# Building a binder for phosphoribosylformylglycinamidine cyclo-ligase

Target, phosphoribosylformylglycinamidine cyclo-ligase: MTTSKPHEENLSPLSYRAAGVDIDAGERLVENIRPYAKRTLRPEVLAGIGGFGALFEISRKFNNPVLVAGTDGVGTKLKLAFESGRHDTVGIDLVAMSVNDILVQGAEPLFFLDYFACGKLDVDTATLVVKGIAAGCEQAGCALIGGETAEMPGMYPEGEYDLAGFAVGAVEKDRIITGTTIKAGDAVLGLASSGAHSNGYSLIRKIIEKNNVDLSADFHGRALIDVIMAPTRIYVKPLLELMRQVPVKGMAHITGGGLLENIPRILPEGVTAVLKKETWEMPPLFAWLQREGNVADNEMHRVFNCGIGMAVVVAPEYIDAAAQLLQSKGEIAWRIGTIREQRADEPRTILE

Starting binder: GDDEESLKDAARKLIKILFKMPMILKVLIIIFANNDPDDDDTRVVIELLKNLRKNIYKMIRKIYEFAQSVFDIDDTLKFDFDPF

Here is the predicted structure of the unmutated complex.
């Protein structure tokens, strides 16, 4: 303070000090993330970035909207982020886990709020995390309009943080996808996952520990940690376009419990989805996890998505049109099964 | 020790659950503001939701202050409310 003054020194150095000389970590974080959040904004957002009172004008785009909310975290995948120093993609995971759940009801994600909690705020790390959240929001077409950052010294180990997200979307009441029109003869399309997404990381971490795995090791031309930490795929824009062109009867986001637990959620009574393993090969990551963990085949499909991140049900005449449209939008989609009448004492989803 | 880390983990989980409530309340404020922002009853509900949100932040602060006492933590809780 005193060194910049003319004499005794000169003094009115306060008039020469740059604003923000002693910006604390929280203020620096806000400055760092503002440009990323601004890229996510939509015309419906009435209040600017930051500040209390951000608003979203739903009536600008919708006639008879039903609001759909989703909330989730990233889970134990964060432990690998801490251990590997990989912070720039978990924000995409955070957004994906909520917006994909909104999407399967036919809703367009509109806005997102984040929760970031830590002990001591590491501004560079938090900036990378929120940059990832903003990138996920851009991919989903939703606005990052706020959230909460909680610095709670002593409550978290150094270098650790936790995340939660809250997404809101809307769908016209008469266009909600409920699965009630699914019937025998319909096709099940699978959309490729980008990896393990955000599920199964407790088992992944056990496998890594048991085998003393070198995460920097080459894995088919990539560092293994990059394959393991690949962000959860966001299916929003391709599937919104599909729904505009093709009658979609149901969608299932393949999360914990895999195909066998998530597909039944969208099926009406009296039908079974019969999925055929022969329609795809287990991707190398999952084959490696199965081998290194000595994991039973049925357990692999209960813990992991095994290469299928989203399932879509269409009438059989739309199979080719749906797959071609999704491919034109950068997705890999193919028929993985068929809906048929449920037999006595048969589960609602079978993986053969 | 292990007992201390278990108590910290329980406190972190409680605070995380409690932080979800202000996020939900903010969403409810947005919904009510969209339906009929000029209606007097709607304005009353919005104000009640804002006050409830403030009271939840006060509760979270008190839980953290209790944790500071139990775990001998000297630093201060900082909320960077709406970091954008």
């Amino acid at each position: 303070m005193t060194t910049s003054k003319p004499h005794e020194e000169n003094l009115s150095p306060l008039s020469y000090r740059a604003a923000g000389v002693d910006i604390d970590a929280g203020e620096r974080l806000v400055e760092n993330i503002r440009p990323y959040a601004k890229r996510t904004l939509r015309p419906e957002v009435l209040a600017g970035i930051g500040g209390f009172g951000a608003l979203f004008e739903i009536s600008r785009k919708f006639n008879n909207p039903v609001l759909v909310a989703g909330t989730d975290g990233v889970g134990t995948k964060l432990k690998l982020a801490f251990e590997s120093g990989r912070h720039d993609t978990v924000g995409i995971d955070l957004v994906a886990m909520s917006v994909n759940d909104i999407l399967v009801q036919g809703a367009e994600p509109l806005f997102f709020l984040d929760y970031f909690a830590c002990g001591k705020l590491d501004v560079d790390t938090a900036t990378l995390v929120v940059k990832g959240i903003a990138a996920g929001c851009e991919q989903a077409g939703c606005a990052l309009i706020g959230g909460e950052t909680a610095e709670m010294p002593g409550m978290y180990p150094e270098g650790e943080y936790d995340l939660a997200g809250f997404a809101v979307g809307a769908v016209e009441k008469d266009r909600i996808i409920t699965g009630t029109t699914i019937k025998a003869g319909d096709a099940v399309l699978g959309l490729a996952s980008s990896g393990a997404h955000s599920n199964g990381y407790s088992l992944i971490r056990k496998i890594i520990e048991k085998n003393n795995v070198d995460l920097s090791a080459d894995f088919h031309g990539r560092a293994l940690i990059d394959v393991i930490m690949a962000p959860t795929r966001i299916y929003v824009k391709p599937l919104l376009e599909l729904m505009r062109q093709v009658p979609v009867k149901g969608m299932a986001h393949i999360t914990g419990g895999g195909l066998l637990e998530n597909i039944p959620r969208i099926l009406p009574e009296g039908v079974t989805a019969v999925l055929k393993k022969e329609t795809w090969e287990m991707p190398p990551l999952f084959a490696w996890l199965q081998r290194e963990g000595n994991v039973a085949d049925n357990e692999m499909h209960r813990v992991f998505n095994c290469g299928i991140g989203m399932a879509v049900v269409v009438a059989p005449e739309y199979i080719d049109a749906a797959a071609q449209l999704l491919q034109s939008k950068g997705e890999i989609a193919w028929r993985i099964g068929t809906i048929r009448e449920q037999r006595a004492d048969e589960p609602r989803t079978i993986l053969e | 020790g292990d007992d201390e880390e278990s108590l910290k983990d329980a406190a972190r989980k409680l605070i995380k659950i409690l932080f979800k409530m202000p996020m939900i309340l903010k969403v409810l404020i947005i919904i009510f503001a969209n339906n009929d922002p000029d209606d007097d009853d709607t304005r009353v509900v919005i104000e009640l939701l804002k006050n409830l949100r403030k009271n939840i932040y006060k509760m979270i602060r008190k839980i953290y202050e209790f944790a500071q006492s139990v775990f001998d933590i000297d630093d201060t809780l900082k909320f960077d409310f709406d970091p954008f």

Structures and binding outcomes here are all calculated; none has been measured.

## Helix 1 and the C-terminal end

Problem: Ile15 sits on the binder's helix 1. What does the substitution Ile15 to Leu do to the starting design?

Solution: Predicted affinity is about the same, so the starting design stays the running best. Ile15 packs against the target's Met152; Leu15 makes only slight contact with Met152 and Tyr115. The two side chains are equally greasy and alike in size, which probably explains the small effect.

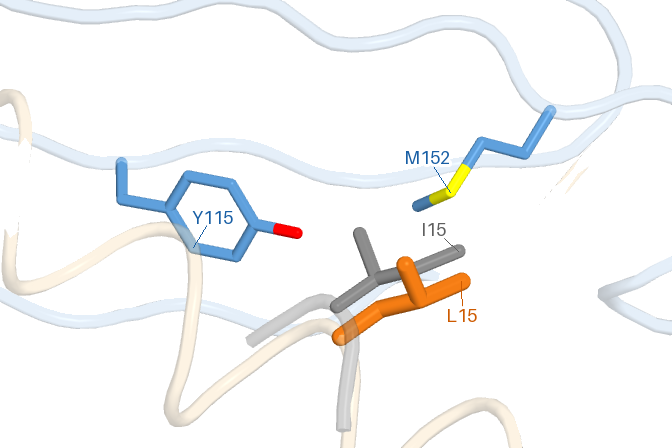
Ile15 to Leu, with the old side chain gray, the new one orange, and the target's Tyr115 and Met152 blue. Each close-up shows one of several predicted models, with close polar atoms joined by dashes; the text counts only contacts that most of the models share.

Problem: Phe81 lies on the binder's short strand near the C-terminus. How does Phe81 to Asn compare?

Solution: Predicted binding is stronger, and Asn81 is carried forward. Phe81 packs on the target's Phe52, while Asn81 only grazes Gly147 and Glu148. So few contacts don't explain the gain, though a polar side chain plausibly suits a place beside charged Glu148.

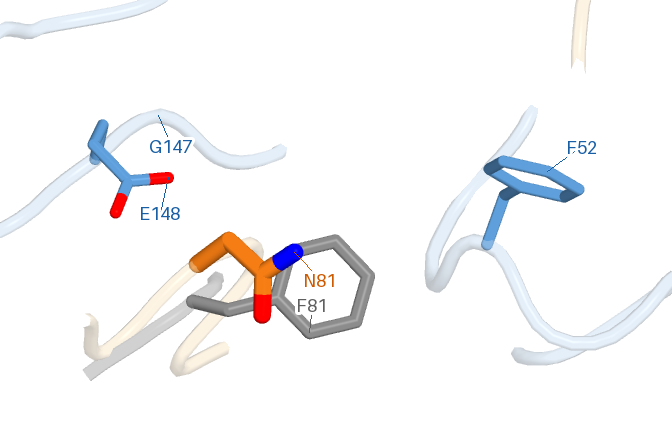
Phe81 to Asn, shown with the target's Phe52, Gly147 and Glu148.

Problem: Phe84 is the binder's last residue. What follows from Phe84 to Arg?

Solution: Predicted affinity is lower, and Phe84 stays. Phe84 packs among the target's Ile33, Ala37, Val130, Leu144 and Gly146. Arg84 keeps Ile33 and Gly146 and gains a salt bridge with Asp114, but loses the other three. A charged side chain likely suits this mostly nonpolar patch poorly, and the salt bridge doesn't make up for it.

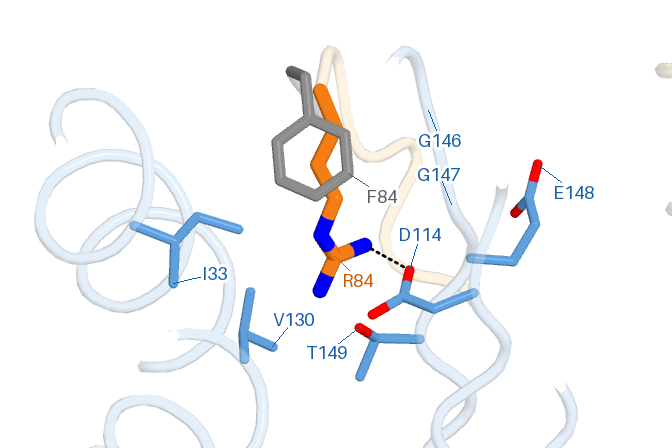
Phe84 to Arg, shown with the target's Ile33, Asp114, Val130, Gly146, Gly147, Glu148 and Thr149.

## The target's Met152 to Tyr156 loop

Problem: Arg12 is near the start of helix 1. How does Arg12 to Met fare?

Solution: This variant has weaker predicted binding, and Arg12 remains. Arg12's side chain hydrogen-bonds to the backbone of the target's Met155 and packs on Met155 and Tyr156. The model can't place the variant reliably, so its new contacts can't be read. Met cannot supply Arg's hydrogen bond, a likely part of the cost.

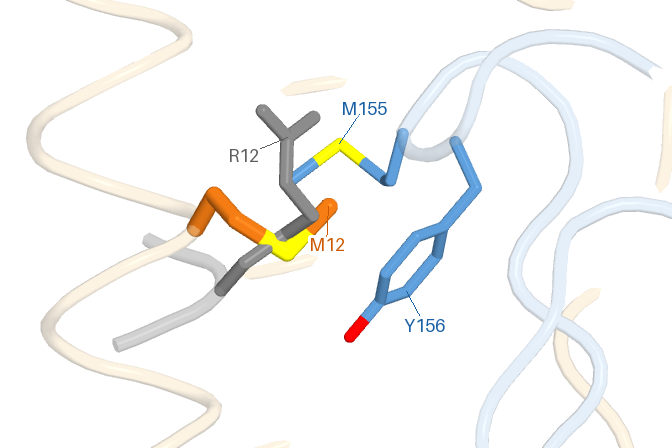
Arg12 to Met, shown with the target's Met155 and Tyr156.

Problem: Leu77 sits in the loop just before the strand. What does Leu77 to Tyr change?

Solution: Predicted affinity is lower, and Leu77 is kept. Leu77 packs on the target's Met152. Here too the variant's placement is too uncertain to interpret; Tyr's extra bulk and polar hydroxyl may be hard to fit there.

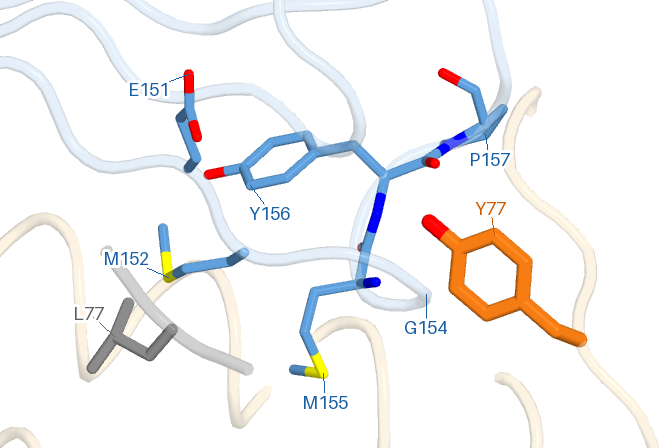
Leu77 to Tyr, the variant laid onto the earlier design's pose, with the target's Glu151, Met152, Gly154, Met155, Tyr156 and Pro157.

## Phe19 and the binder's strand

Problem: One variant combines Phe19 to Trp on helix 1 with Pro83 to Asn and Phe84 to Leu at the C-terminus. Where does it land against the running best?

Solution: Its predicted binding is far weaker, and none of the three is kept. In the running best, Phe19 packs on the target's Tyr115, Glu148 and Ala150, Pro83 lightly touches Val30 and Gly147, and Phe84 fills its nonpolar patch. The variant has no dependable pose. All three changes alter side-chain size, but nothing here separates their effects.

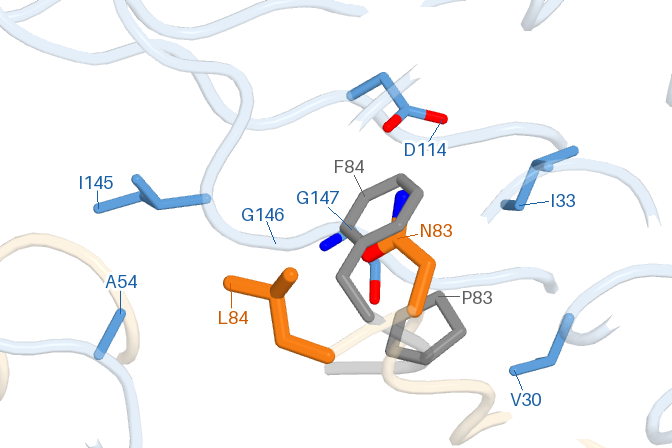
Phe84 to Leu and Pro83 to Asn, shown with the target's Val30, Ile33, Ala54, Asp114, Ile145, Gly146 and Gly147.

Problem: Asp80 is a strand residue next to Asn81. What happens with Asp80 to Lys?

Solution: Predicted affinity is higher, and Lys80 joins the running best. Asp80 pairs with the target's Thr149, backbone to backbone, and packs on it. Lys80 is modelled pairing with Glu151 instead and forming a salt bridge with Asp24. Swapping a negative charge for a positive one near these acidic residues probably helps.

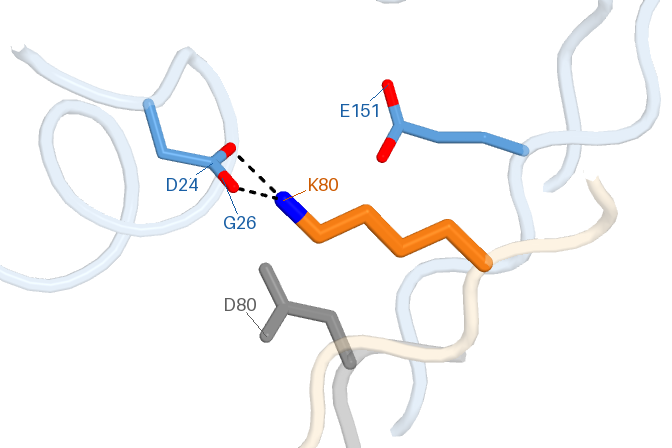
Asp80 to Lys, the old binder laid onto the new pose, with the target's Asp24, Gly26 and Glu151.

## The middle of helix 1

Problem: Met23 lies midway along helix 1. Is Leu an equal replacement in the variant Met23 to Leu?

Solution: No: predicted binding is weaker, and Met23 stays. Met23 packs on the target's Leu113, Asp114, Tyr115 and Phe166; Leu23 only brushes these residues, along with Gly147 and Glu148. Nearby, the binder's Ile30 loses its packing on Leu55, and Asn34 its packing on Glu57. Both side chains are nonpolar, so Met's greater length may be what counts.

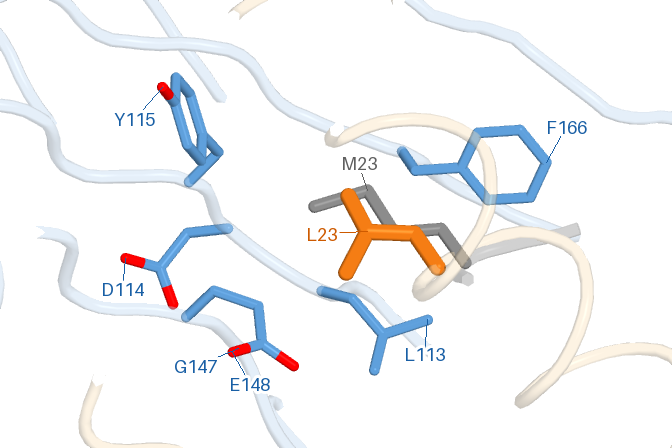
Met23 to Leu, shown with the target's Leu113, Asp114, Tyr115, Gly147, Glu148 and Phe166.

Problem: Phe19 returns, this time alone. What does Phe19 to Met do?

Solution: Predicted affinity is much lower, so Phe19 is retained. Met19 still packs on the target's Tyr115 and Glu148 but loses Ala150, and the binder's Lys16 no longer packs on Tyr115. The missing aromatic ring is the likeliest reason, though the lost contacts look modest for so large a drop.

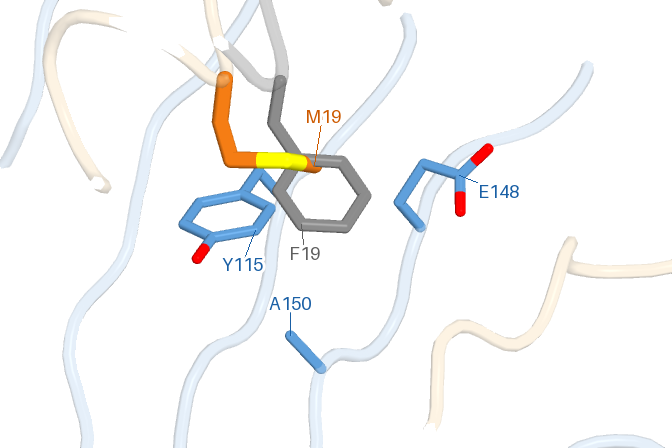
Phe19 to Met, shown with the target's Tyr115, Glu148 and Ala150.

## Helix 1 and the strand together

Problem: A triple variant takes Ile24 to Glu on helix 1, with Asn81 to Asp and Asp82 to Ala on the strand. How does it compare?

Solution: Predicted binding is far weaker, and all three substitutions are dropped. Ile24 packs on the target's Phe166, and Asn81 now hydrogen-bonds to Glu148. Asp82 pairs with Thr149 through its backbone, with its negative charge close to Glu151. The variant's pose is unreliable. New negative charges beside Phe166 and Glu148 are plausible culprits, but the edits cannot be told apart.

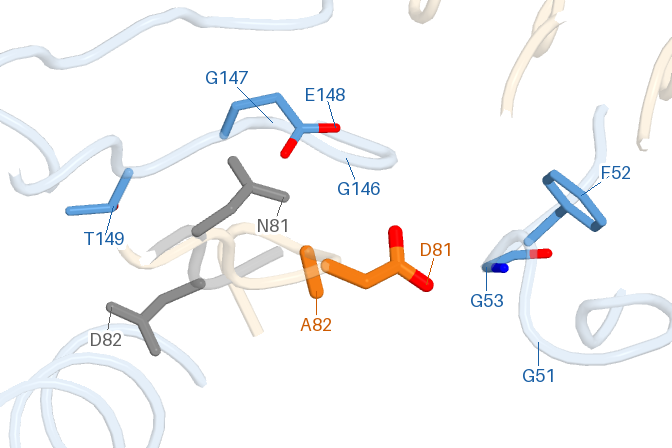
Asp82 to Ala and Asn81 to Asp, the variant laid onto the earlier design's pose, with the target's Gly51, Phe52, Gly53, Gly146, Gly147, Glu148 and Thr149.

Problem: Next come Asn34 to Gly at helix 1's far end, Phe79 to Ile on the strand, and Phe84 to Arg again. What is the combined result?

Solution: Predicted affinity is lower, and the running best is unchanged. Asn34's side chain hydrogen-bonds to the backbone of the target's Phe56 and Ile58; Gly34 has no side chain to do so. Ile79 swaps packing on Met152 for slight contact with Glu148 and Thr149, and Arg84 only skims Ile33, Ala37 and Ile145. Phe84 to Arg also scores lower alone, in an earlier background, but the shares of blame here remain unknown.

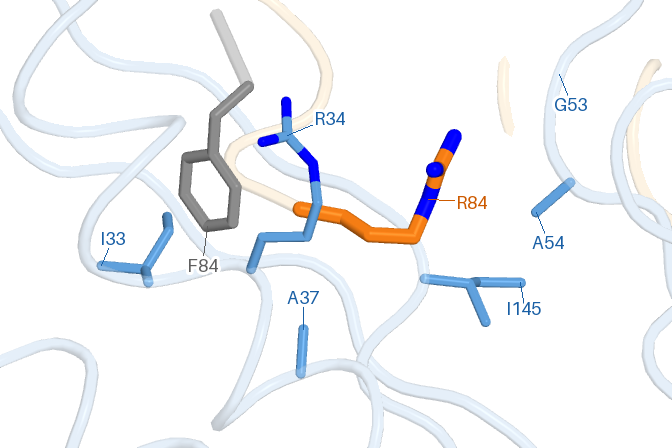
Phe84 to Arg, the old binder laid onto the new pose, with the target's Ile33, Arg34, Ala37, Gly53, Ala54 and Ile145.

Problem: Ala33, also on helix 1, is small. What does the larger side chain in Ala33 to Leu bring?

Solution: Predicted binding is essentially unchanged, and Ala33 stays. Light contact with the target's Leu55 becomes proper packing, as expected of a bigger nonpolar side chain, yet the contacts don't show why this brings no gain.

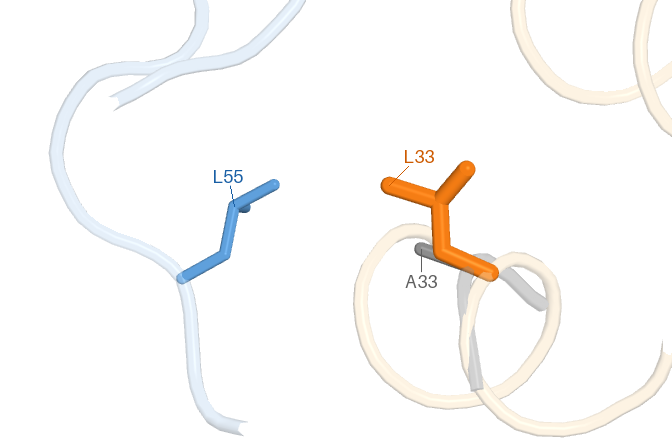
Ala33 to Leu, shown with the target's Leu55.

Problem: Another triple joins Lys20 to Ile on helix 1 with Phe79 to Ile and Asp82 to Arg on the strand. Where does it stand?

Solution: Predicted affinity is higher, and all three are carried forward. Lys20 barely meets the target's Thr71, whereas Ile20 packs on Phe166. Ile79 again gives up Met152 for light contact with Glu148 and Thr149. Arg82 forms a salt bridge with Asp114, hydrogen-bonds to Thr149, and packs on Val30, Ile33 and Gly147. Exchanging Asp82's negative charge for a positive one is a likely contributor, but no variant isolates it.

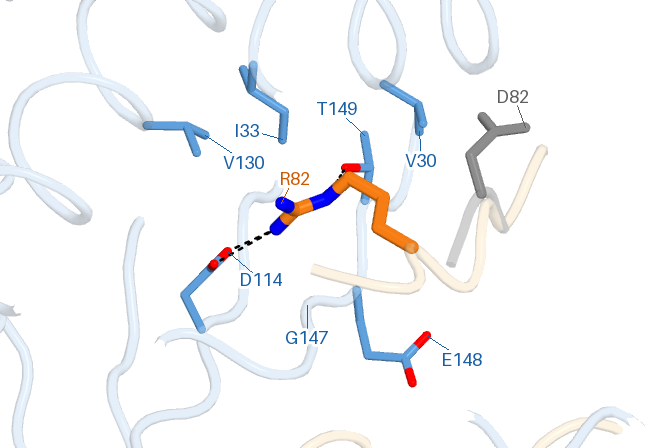
Asp82 to Arg, the old binder laid onto the new pose, with the target's Val30, Ile33, Asp114, Val130, Gly147, Glu148 and Thr149.

Problem: Met23 to Leu reappears, now with Thr76 to Leu in the loop and Asn81 to Gln on the strand. What is the outcome?

Solution: Predicted binding is weaker, and the running best stands. Leu23 keeps packing only on the target's Leu113, and Ile30 again loses Leu55. Residue 76 lightly touches Glu151 and Pro153 either way. Gln81, one carbon longer than Asn, loses the hydrogen bond to Glu148. Met23 to Leu is also unfavorable alone, but its share here is unproven.

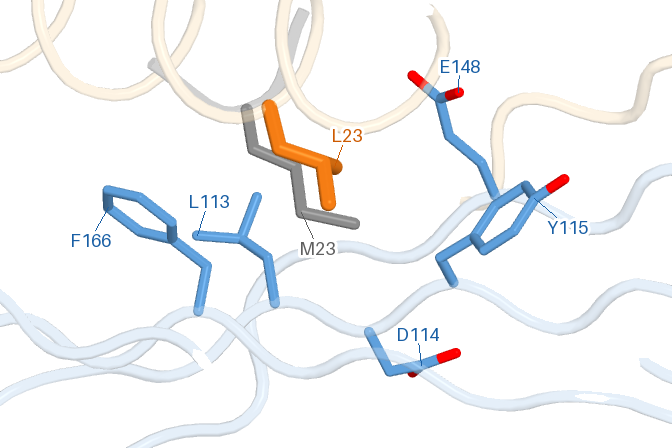
Met23 to Leu, shown with the target's Leu113, Asp114, Tyr115, Glu148 and Phe166.

The overall best is therefore the design carrying Lys20 to Ile, Phe79 to Ile, Asp80 to Lys, Phe81 to Asn and Asp82 to Arg, with predicted affinity far higher than the start: GDDEESLKDAARKLIKILFIMPMILKVLIIIFANNDPDDDDTRVVIELLKNLRKNIYKMIRKIYEFAQSVFDIDDTLKIKNRPF

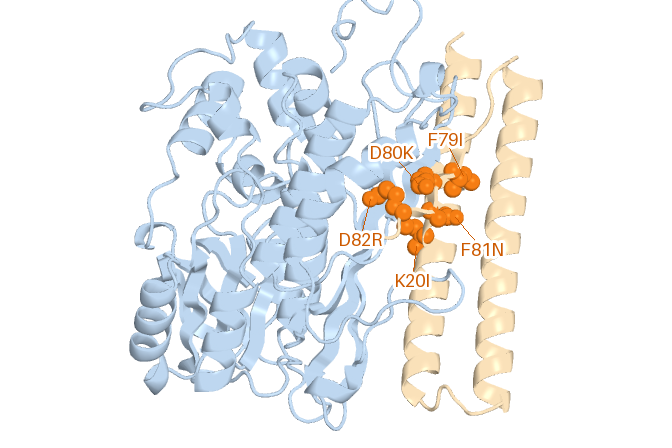
The whole final complex, with the target pale blue, the binder pale orange, and side chains that differ from the start as orange spheres.

## What this target wants from a binder

The predictions favor a nonpolar face on helix 1. Phe19 and Met23 are its sensitive points: Phe19 to Met and Met23 to Leu each cost affinity alone. Ile20 and Ile24 pack on the target's Phe166, where nonpolar side chains look suitable, though both were changed only in combinations. Positions 15 and 33 tolerate the nonpolar swaps tried.

At the helix's ends, the predictions favor keeping Arg12, which reaches the backbone of Met155. Asn34 does likewise at Phe56 and Ile58, but its value is less certain because it was never tested alone.

On the strand, they favor Asn at 81 and positive charge at 80, near the target's acidic residues. Arg82 looks promising beside Asp114, with its own effect unresolved. Lys80's salt bridge with Asp24 is absent from the final model, so that particular contact deserves caution.

At the C-terminus, Phe84 suits the nonpolar patch better than Arg. Leu77 is preferable to Tyr against Met152. The main things to avoid are charge in nonpolar patches, probably added negative charge near Glu148, and the assumption that one nonpolar side chain can always replace another.